The starting design is a 92-residue helical minibinder that lays its first helix along a bacterial phosphoesterase, with support from its second and third helices. Both the structures and the binding verdicts here come from computation, with nothing measured.

Target sequence: MMKIGLISDTHGHLGRDAVAALAGCDQVVHAGDIGPGVLEALSRIAPVVAVRGNNDRNGPESSLPASVAIELGGRRFLVVHRLMDAPQGEWDVVVFGHSHRRQVDLSGPQIRINPGSAGVRGFHDRRSVAVLDVGDRVEYEFIDLGPRSGR

Starting binder sequence: MSLEEKRKAQDKLDGYKNEAYDYGEKVEAAGKKGDKKRASFFAKKAMGVLKKHIAFIKKAFKNDPEKKELLESMKDYFRVLKKLEKKIEKAQ

A model of the two together, with the target as the first chain:
């Protein structure tokens, strides 16, 4: 059983609640629009796989790949910021971001999941991350981090 | 829609989205200072951008299967801005 933390659209904000929610994961996956300082902080939790989002135009995040294919827990993962940019392939799990909305699509054999936004930039009501438990099955949980801001 | 056309359309949508986010941050900044006039001005600007965003989705993604989900996402953002606008009007 491998525990994978999914986080996206941080836009330079990584709160202690997000760090606590991802504690104990074996791997962290960031689906883009990362912003400064976030990858360094996440690396203290677990190894990080990350992709470039449409707003990662400057700094070291601009050098990240647009998509990553990686095997995690015996499953083929594709990570991409915008789902439309997903390359063709046989994927068990597709992790994406961009919309700032929690989404999961289980209608086919492929799981497509967006953890929502853990950041404060945007118009989403709630911040969130997701955790996958990868074993004989892939199970998911969204973790609500509270309002986007103290508004 | 060809892949190239779709990518260009999405880039334009991302531009609208970022512009609306920028105005939304200005609403919040003005609200923290108690400047209701500035907050209302920026909220109206954000609304204008989201309306352009919606119109562009309807035109560019007219026959695209993603149209419905894109529009639903924008309706949620529109609703959030309307709530914020009402909150500003009620602050006395």
């Amino acid at each position: 059983m491998m525990k994978i933390g999914l986080i996206s659209d941080t836009h330079g904000h990584l709160g202690r609640d997000a760090v606590a929610a991802l504690a104990g994961c074996d791997q962290v996956v960031h689906a883009g629009d990362i912003g400064p300082g976030v990858l360094e902080a996440l690396s203290r939790i677990a190894p990080v796989v990350a992709v470039r989002g449409n707003n990662d135009r400057n700094g070291p995040e601009s050098s990240l790949p647009a998509s990553v294919a990686i095997e995690l827990g015996g499953r083929r993962f594709l990570v991409v910021h915008r789902l439309m940019d997903a390359p063709q392939g046989e994927w068990d799990v597709v992790v994406f971001g961009h919309s700032h909305r929690r989404q999961v699509d289980l209608s086919g054999p492929q799981i497509r999941i967006n953890p929502g936004s853990a950041g404060v930039r945007g118009f989403h009501d709630r911040r969130s991350v997701a955790v996958l438990d990868v074993g004989d099955r892939v199970e998911y949980e969204f973790i609500d981090l509270g309002p986007r801001s103290g508004r | 829609m060809s892949l190239e056309e779709k990518r260009k359309a999405q880039d334009k949508l991302d531009g609208y989205k970022n512009e609306a986010y920028d105005y939304g941050e200005k609403v919040e900044a003005a609200g923290k200072k108690g400047d209701k006039k500035r907050a209302s001005f920026f909220a109206k600007k954000a609304m204008g951008v989201l309306k352009k965003h919606i119109a562009f989705i309807k035109k560019a993604f007219k026959n695209d299967p993603e149209k419905k989900e894109l529009l639903e996402s924008m309706k949620d953002y529109f609703r959030v801005l309307k709530k914020l606008e009402k909150k500003i009007e009620k602050a006395q």

The site is mostly loops. Along helix 1, binder Asp11 and Asp14 pair with target Arg82, Asp22 and Glu25 with target Arg121, and Glu28 with target Arg148. Binder Ala20, Tyr21, Leu50, Tyr77 and Leu81 gather around target Phe123. Each candidate mutates the best design so far and is compared with it.

Can you estimate whether Arg7His with Asp22Glu improves, impairs or maintains binding?

Prediction: Likely impairs it, severely. In helix 1, Arg7 pairs with target Asp85 and rests on Met84, while Asp22 pairs with target Arg121. Histidine is shorter and mostly neutral, and glutamate moves the acid outward, but the mutant cannot be placed reliably enough to check either effect.

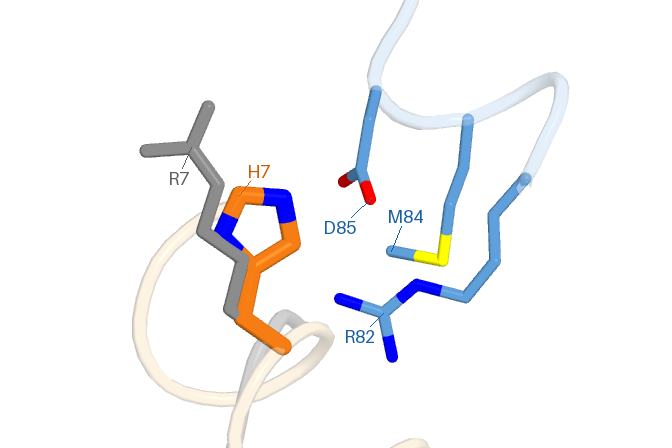
Arg7His near target Arg82, Met84 and Asp85, with the old side chain gray, the new one orange and target residues blue. Here and below, any dashes link polar atoms that lie close in one sampled model; the description keeps to bonds found in a majority of the models.

Does Lys17Trp with Val80Gly improve or worsen binding?

Prediction: Worsens it greatly. Lys17 hydrogen-bonds to the backbone of target His98, whereas tryptophan finds no lasting contact. Gly80 still grazes target Phe123 but may loosen helix 3. A new salt bridge from binder Lys83 to target Asp125 does not compensate.

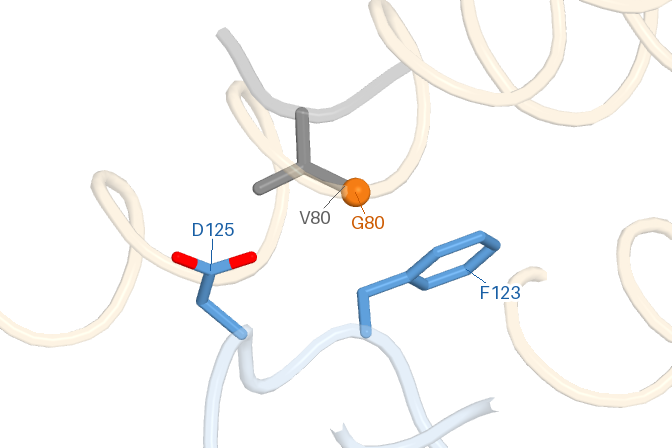
Val80Gly with target Phe123 and Asp125.

Is Glu66Phe with Ser73Lys an upgrade for binding?

Prediction: No, it's a sideways move, and is not kept. Position 66 loses its faint touch on target Met84, and position 73 goes from brushing target Arg101 to brushing Ser99. Both helix 3 sites seem too peripheral to matter much.

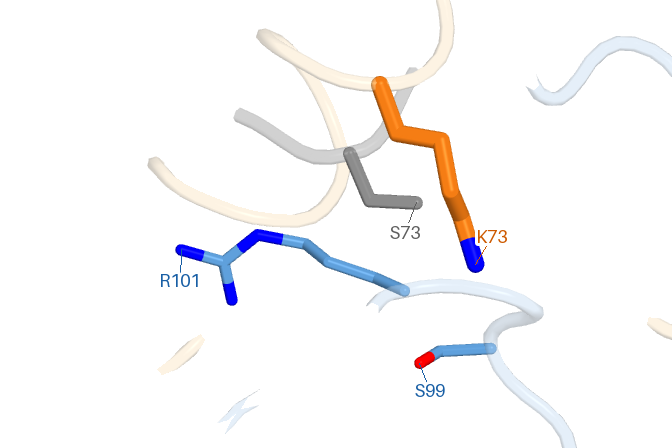
Ser73Lys with target Ser99 and Arg101.

Would Met74Ile with Tyr77Glu make a stronger or weaker binder?

Prediction: Stronger, and this becomes the best design so far. Position 74 has no stable target contact either way. Glu77 still leans on target Phe123 but gives up tyrosine's hydrogen bond to the target Ser99 backbone, and binder Ala20 eases off Phe123. An acid may suit this arginine-rich site, though the contacts do not explain the gain.

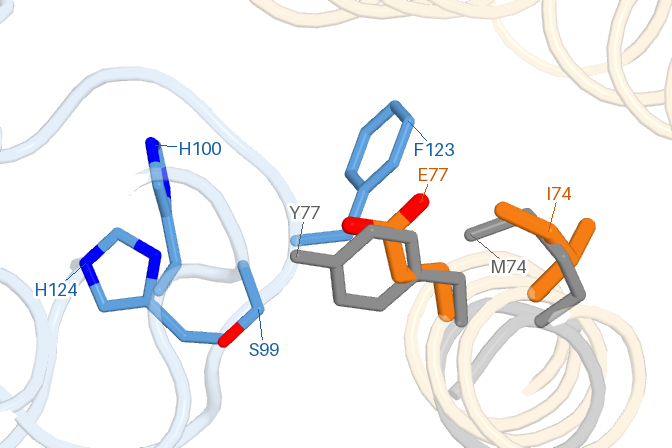
Tyr77Glu and Met74Ile with target Ser99, His100, Phe123 and His124.

After Ala20Phe and Glu28Thr, does the binder hold the target more or less avidly?

Prediction: Much less avidly, it seems. Neutral Thr28 loses the salt bridge to target Arg148, and Phe20 gains no hold on target Phe123, which alanine skims. Binder Lys17 also loses its bond to target His98 and Tyr21 leaves target His100, suggesting that helix 1 shifts.

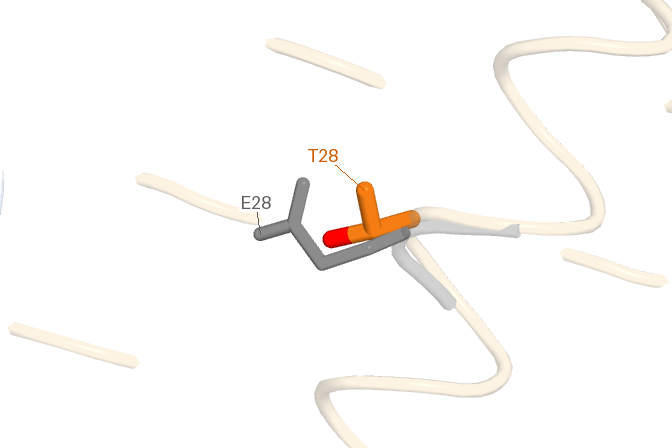
Glu28Thr, with the old binder laid onto the new pose and no target residue close enough to draw.

May I ask whether the Arg7Gln, Asn18Thr variant binds less or more avidly?

Prediction: Far less avidly. Position 7 makes only glancing contacts before and after. Asn18, in mid-helix 1, hydrogen-bonds to target Asn55 and Arg121, which the shorter, branched threonine merely grazes. Losing those bonds is the likelier cause.

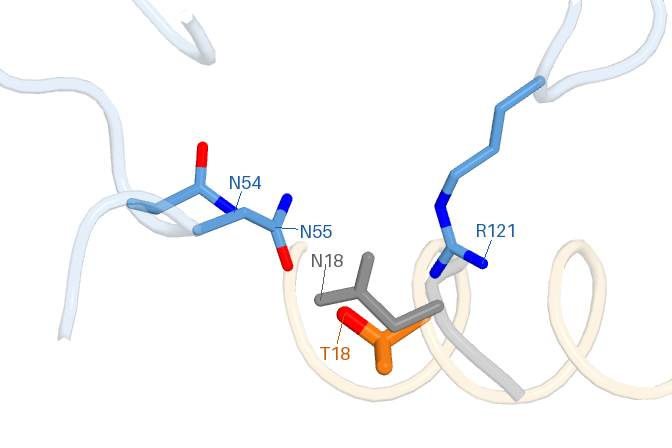
Asn18Thr with target Asn54, Asn55 and Arg121.

What is your estimate for binding with Ala46Val and Glu77Asp?

Prediction: Likely impaired. Val46 in helix 2 presses more closely on target Phe123 and Asp77 stays against it, but binder Leu50 and Leu81 lose that ring. The extra bulk at 46 may displace better contacts, although the shorter acid could also contribute.

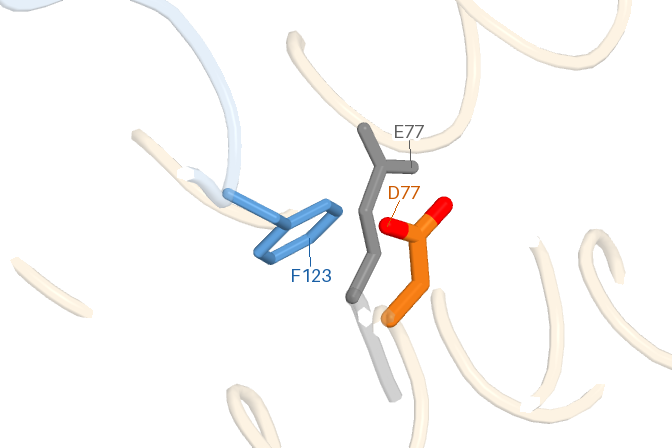
Glu77Asp with target Phe123.

Can you tell me whether Asp14Glu with Ala46Arg improves or worsens binding?

Prediction: Worsens it sharply. Asp14 forms a salt bridge with target Arg82 and a hydrogen bond with His98, while Ala46 sits at the edge of target Phe123. Larger side chains may crowd both spots, but the mutant's placement is too uncertain to say.

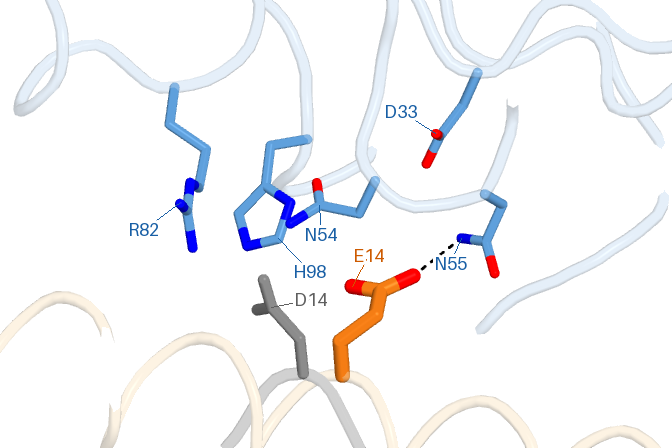
Asp14Glu with target Asp33, Asn54, Asn55, Arg82 and His98.

Is Asp14Glu with Glu25Ser an upgrade for binding?

Prediction: No, it's a steep downgrade. Glu14 trades target Arg82 and His98 for Asn54 and Asn55, and brings its negative charge close to target Asp33. Ser25 loses the salt bridge to target Arg121. Position 14 appears to need the right length as well as the right charge.

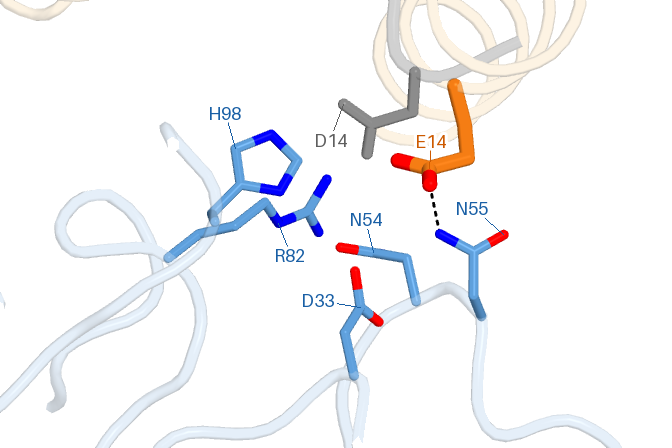
Asp14Glu with target Asp33, Asn54, Asn55, Arg82 and His98.

With Gln10Met and Ile54Leu, would you call the binder stronger or weaker?

Prediction: Stronger, so both mutations carry forward. Like glutamine, Met10 lies against target Arg82 and Met84, and its nonpolar chain may better suit methionine and arginine's hydrocarbon stem. Binder position 54 stays off the target, while Val80 gains contact with target His124. Either mutation could be responsible.

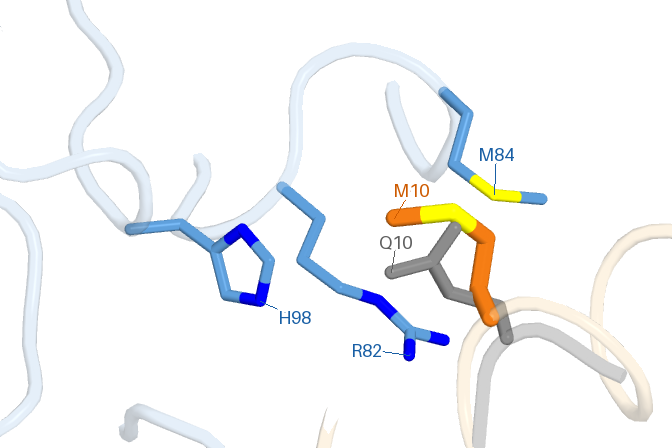
Gln10Met with target Arg82, Met84 and His98.

After Phe78Ile and Leu81Phe, is the target bound more or less avidly?

Prediction: More avidly, it seems, making this the best design so far. Phe81 keeps leucine's contact with target Phe123, plausibly with a better ring-to-ring fit. Position 78 makes no lasting target contact but could alter how helix 3 settles. Binder Asp14 gains contact with target Asn54, and Asn18 adds a backbone hydrogen bond to target Arg121.

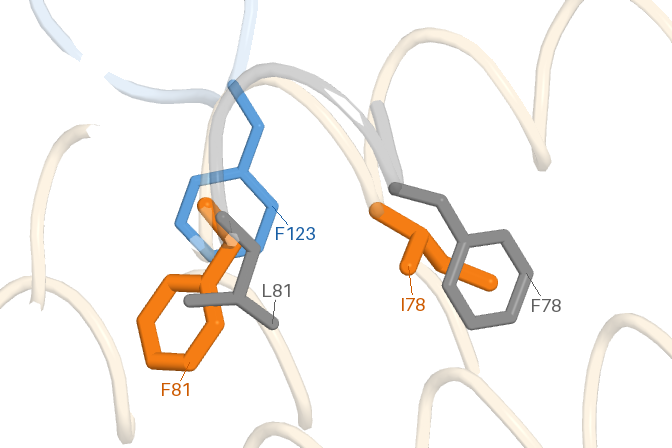
Leu81Phe and Phe78Ile with target Phe123.

Does the Arg7Lys, Lys17Arg variant bind less or more avidly?

Prediction: About equally avidly, so it is not adopted. Arg17 preserves the hydrogen bond to the target His98 backbone. Lys7 loses the salt bridge to target Asp85, which suggests that this pairing is dispensable.

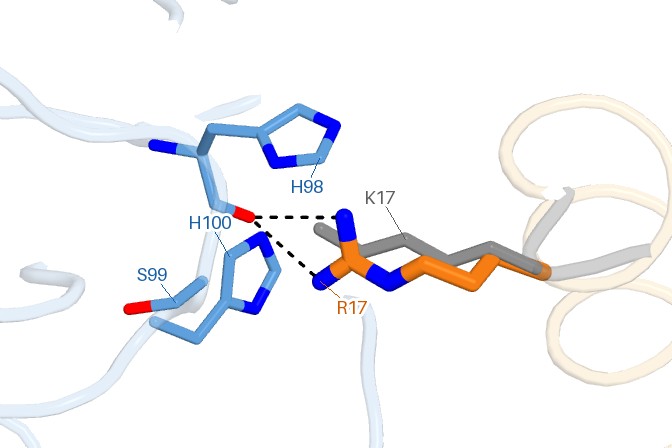
Lys17Arg with target His98, Ser99 and His100.

Would you estimate that Glu77Tyr with Phe81Leu improves, impairs or maintains binding?

Prediction: Likely impairs it, by a lot. Both restored starting residues still meet target Phe123, but binder Asn18 loses a hydrogen bond to target Arg121, Val80 leaves target His124, and Arg7 nears the like-charged target Arg82. This suggests that Glu77, Phe81 or both contribute to the earlier gains.

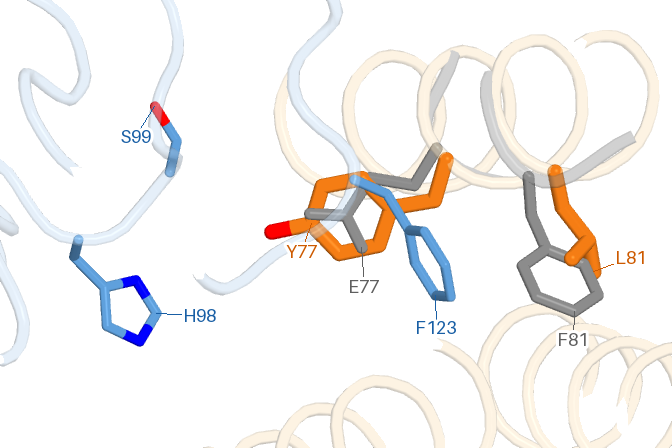
Glu77Tyr and Phe81Leu with target His98, Ser99 and Phe123.

Is binding improved or worsened by Lys6Ile with Glu28Trp?

Prediction: Worsened considerably. At one end of helix 1, Ile6 loses lysine's contact with target Met84. At the other, Trp28 lies against target Arg148 and Arg151 but cannot form glutamate's salt bridge. Binder Asp11 also loses its pairing with target Arg82, and Glu69 its hydrogen bond to target Gln103.

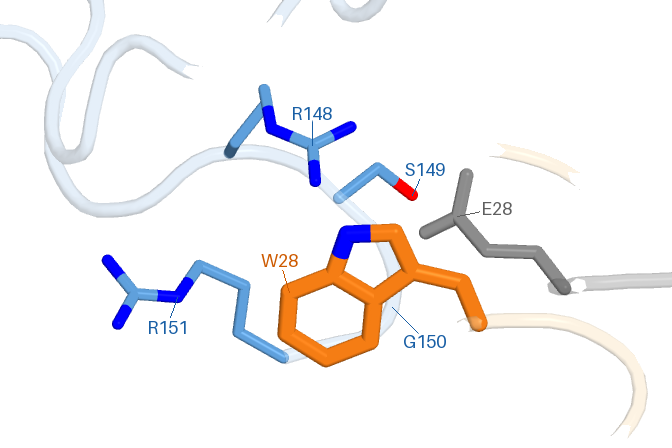
Glu28Trp with target Arg148, Ser149, Gly150 and Arg151.

Is Asp11Glu with Glu77Val an upgrade for binding?

Prediction: No, it's a major downgrade. Despite keeping its charge, Glu11 loses the salt bridge to target Arg82, and nearby binder Asp14 sits less closely against target His98. Val77 retains contact with target Phe123 but removes an acid facing a basic site.

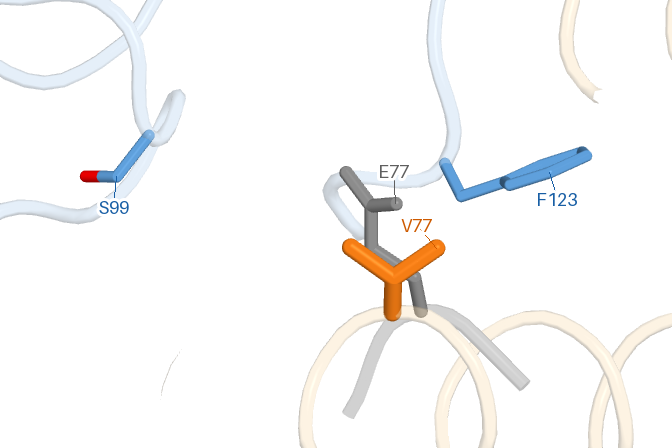
Glu77Val with target Ser99 and Phe123.

If Tyr21Asp and Glu77Tyr were made, would the binder be stronger or weaker?

Prediction: Much weaker. The Tyr21 ring spans target His100, Arg121, Gly122 and Phe123, whereas the small aspartate reaches only Arg121. Tyr77 adds contact with target Gly122 and a hydrogen bond to the Phe123 backbone, apparently too little to make up for it.

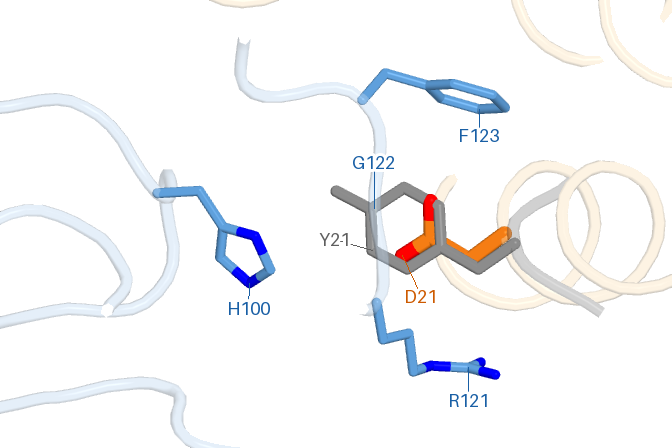
Tyr21Asp with target His100, Arg121, Gly122 and Phe123.

After Glu66Arg and Glu69Lys, does the binder bind more or less avidly?

Prediction: Apparently neither, so the pair is set aside. Arg66 settles against target Met84 as binder Lys6 leaves it, and Lys69 gives up the hydrogen bond to target Gln103. Binder Glu77 gains a salt bridge to target Arg101, so gains and losses may cancel.

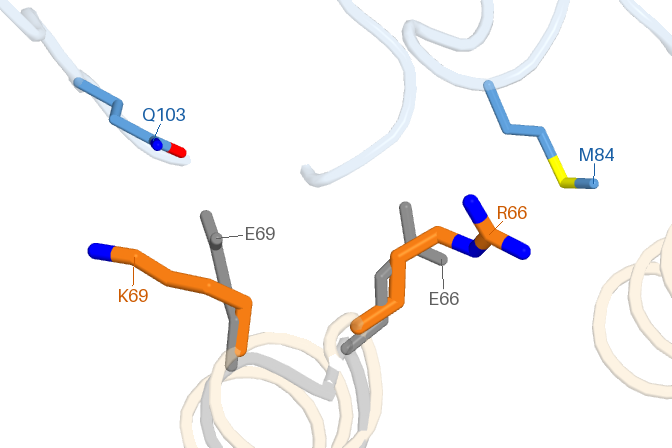
Glu69Lys and Glu66Arg with target Met84 and Gln103.

The best design overall carries Gln10Met, Ile54Leu, Met74Ile, Tyr77Glu, Phe78Ile and Leu81Phe. It is predicted to bind far better than the start, with a confidently modelled interface.

Final binder sequence: MSLEEKRKAMDKLDGYKNEAYDYGEKVEAAGKKGDKKRASFFAKKAMGVLKKHLAFIKKAFKNDPEKKELLESIKDEIRVFKKLEKKIEKAQ

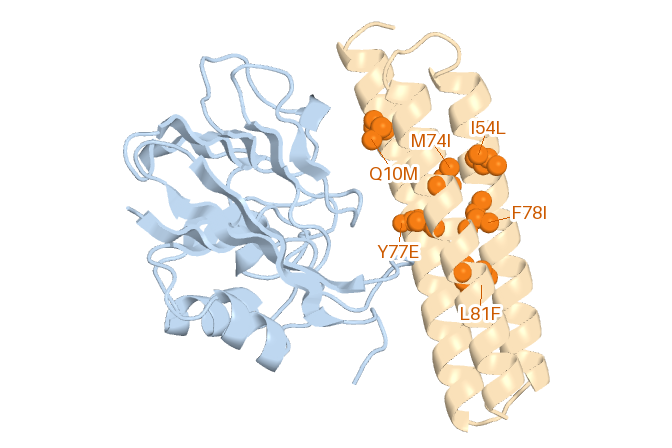
The whole final complex, with the target pale blue, the binder pale orange and side chains that differ from the start as orange spheres.

What does this target want from a binder?

Because the mutations come in pairs, the role of any single position is an inference. The predictions favor a helix 1 whose acids meet the target's arginines: short aspartates at 11 and 14 for Arg82, Asp22 and Glu25 for Arg121, and Glu28 for Arg148. Between them, they favor lysine or arginine at 17 for the target His98 backbone, Asn18 for target Asn55 and Arg121, and Tyr21's broad ring across the loops.

They also favor nonpolar contact, with binder Met10 against target Met84 and binder Leu50, Val80 and Phe81 around target Phe123, alongside Glu77. In the final model, binder Asp76 pairs with target Arg101, and Arg79 and Lys83 with target Asp125. Binder positions 66, 69 and 73 look tolerant.

The predictions argue against lengthening the acids at 11 and 14, removing those at 25 and 28, shrinking Asn18 or Tyr21, and crowding target Phe123 with bulk at binder positions 20 or 46.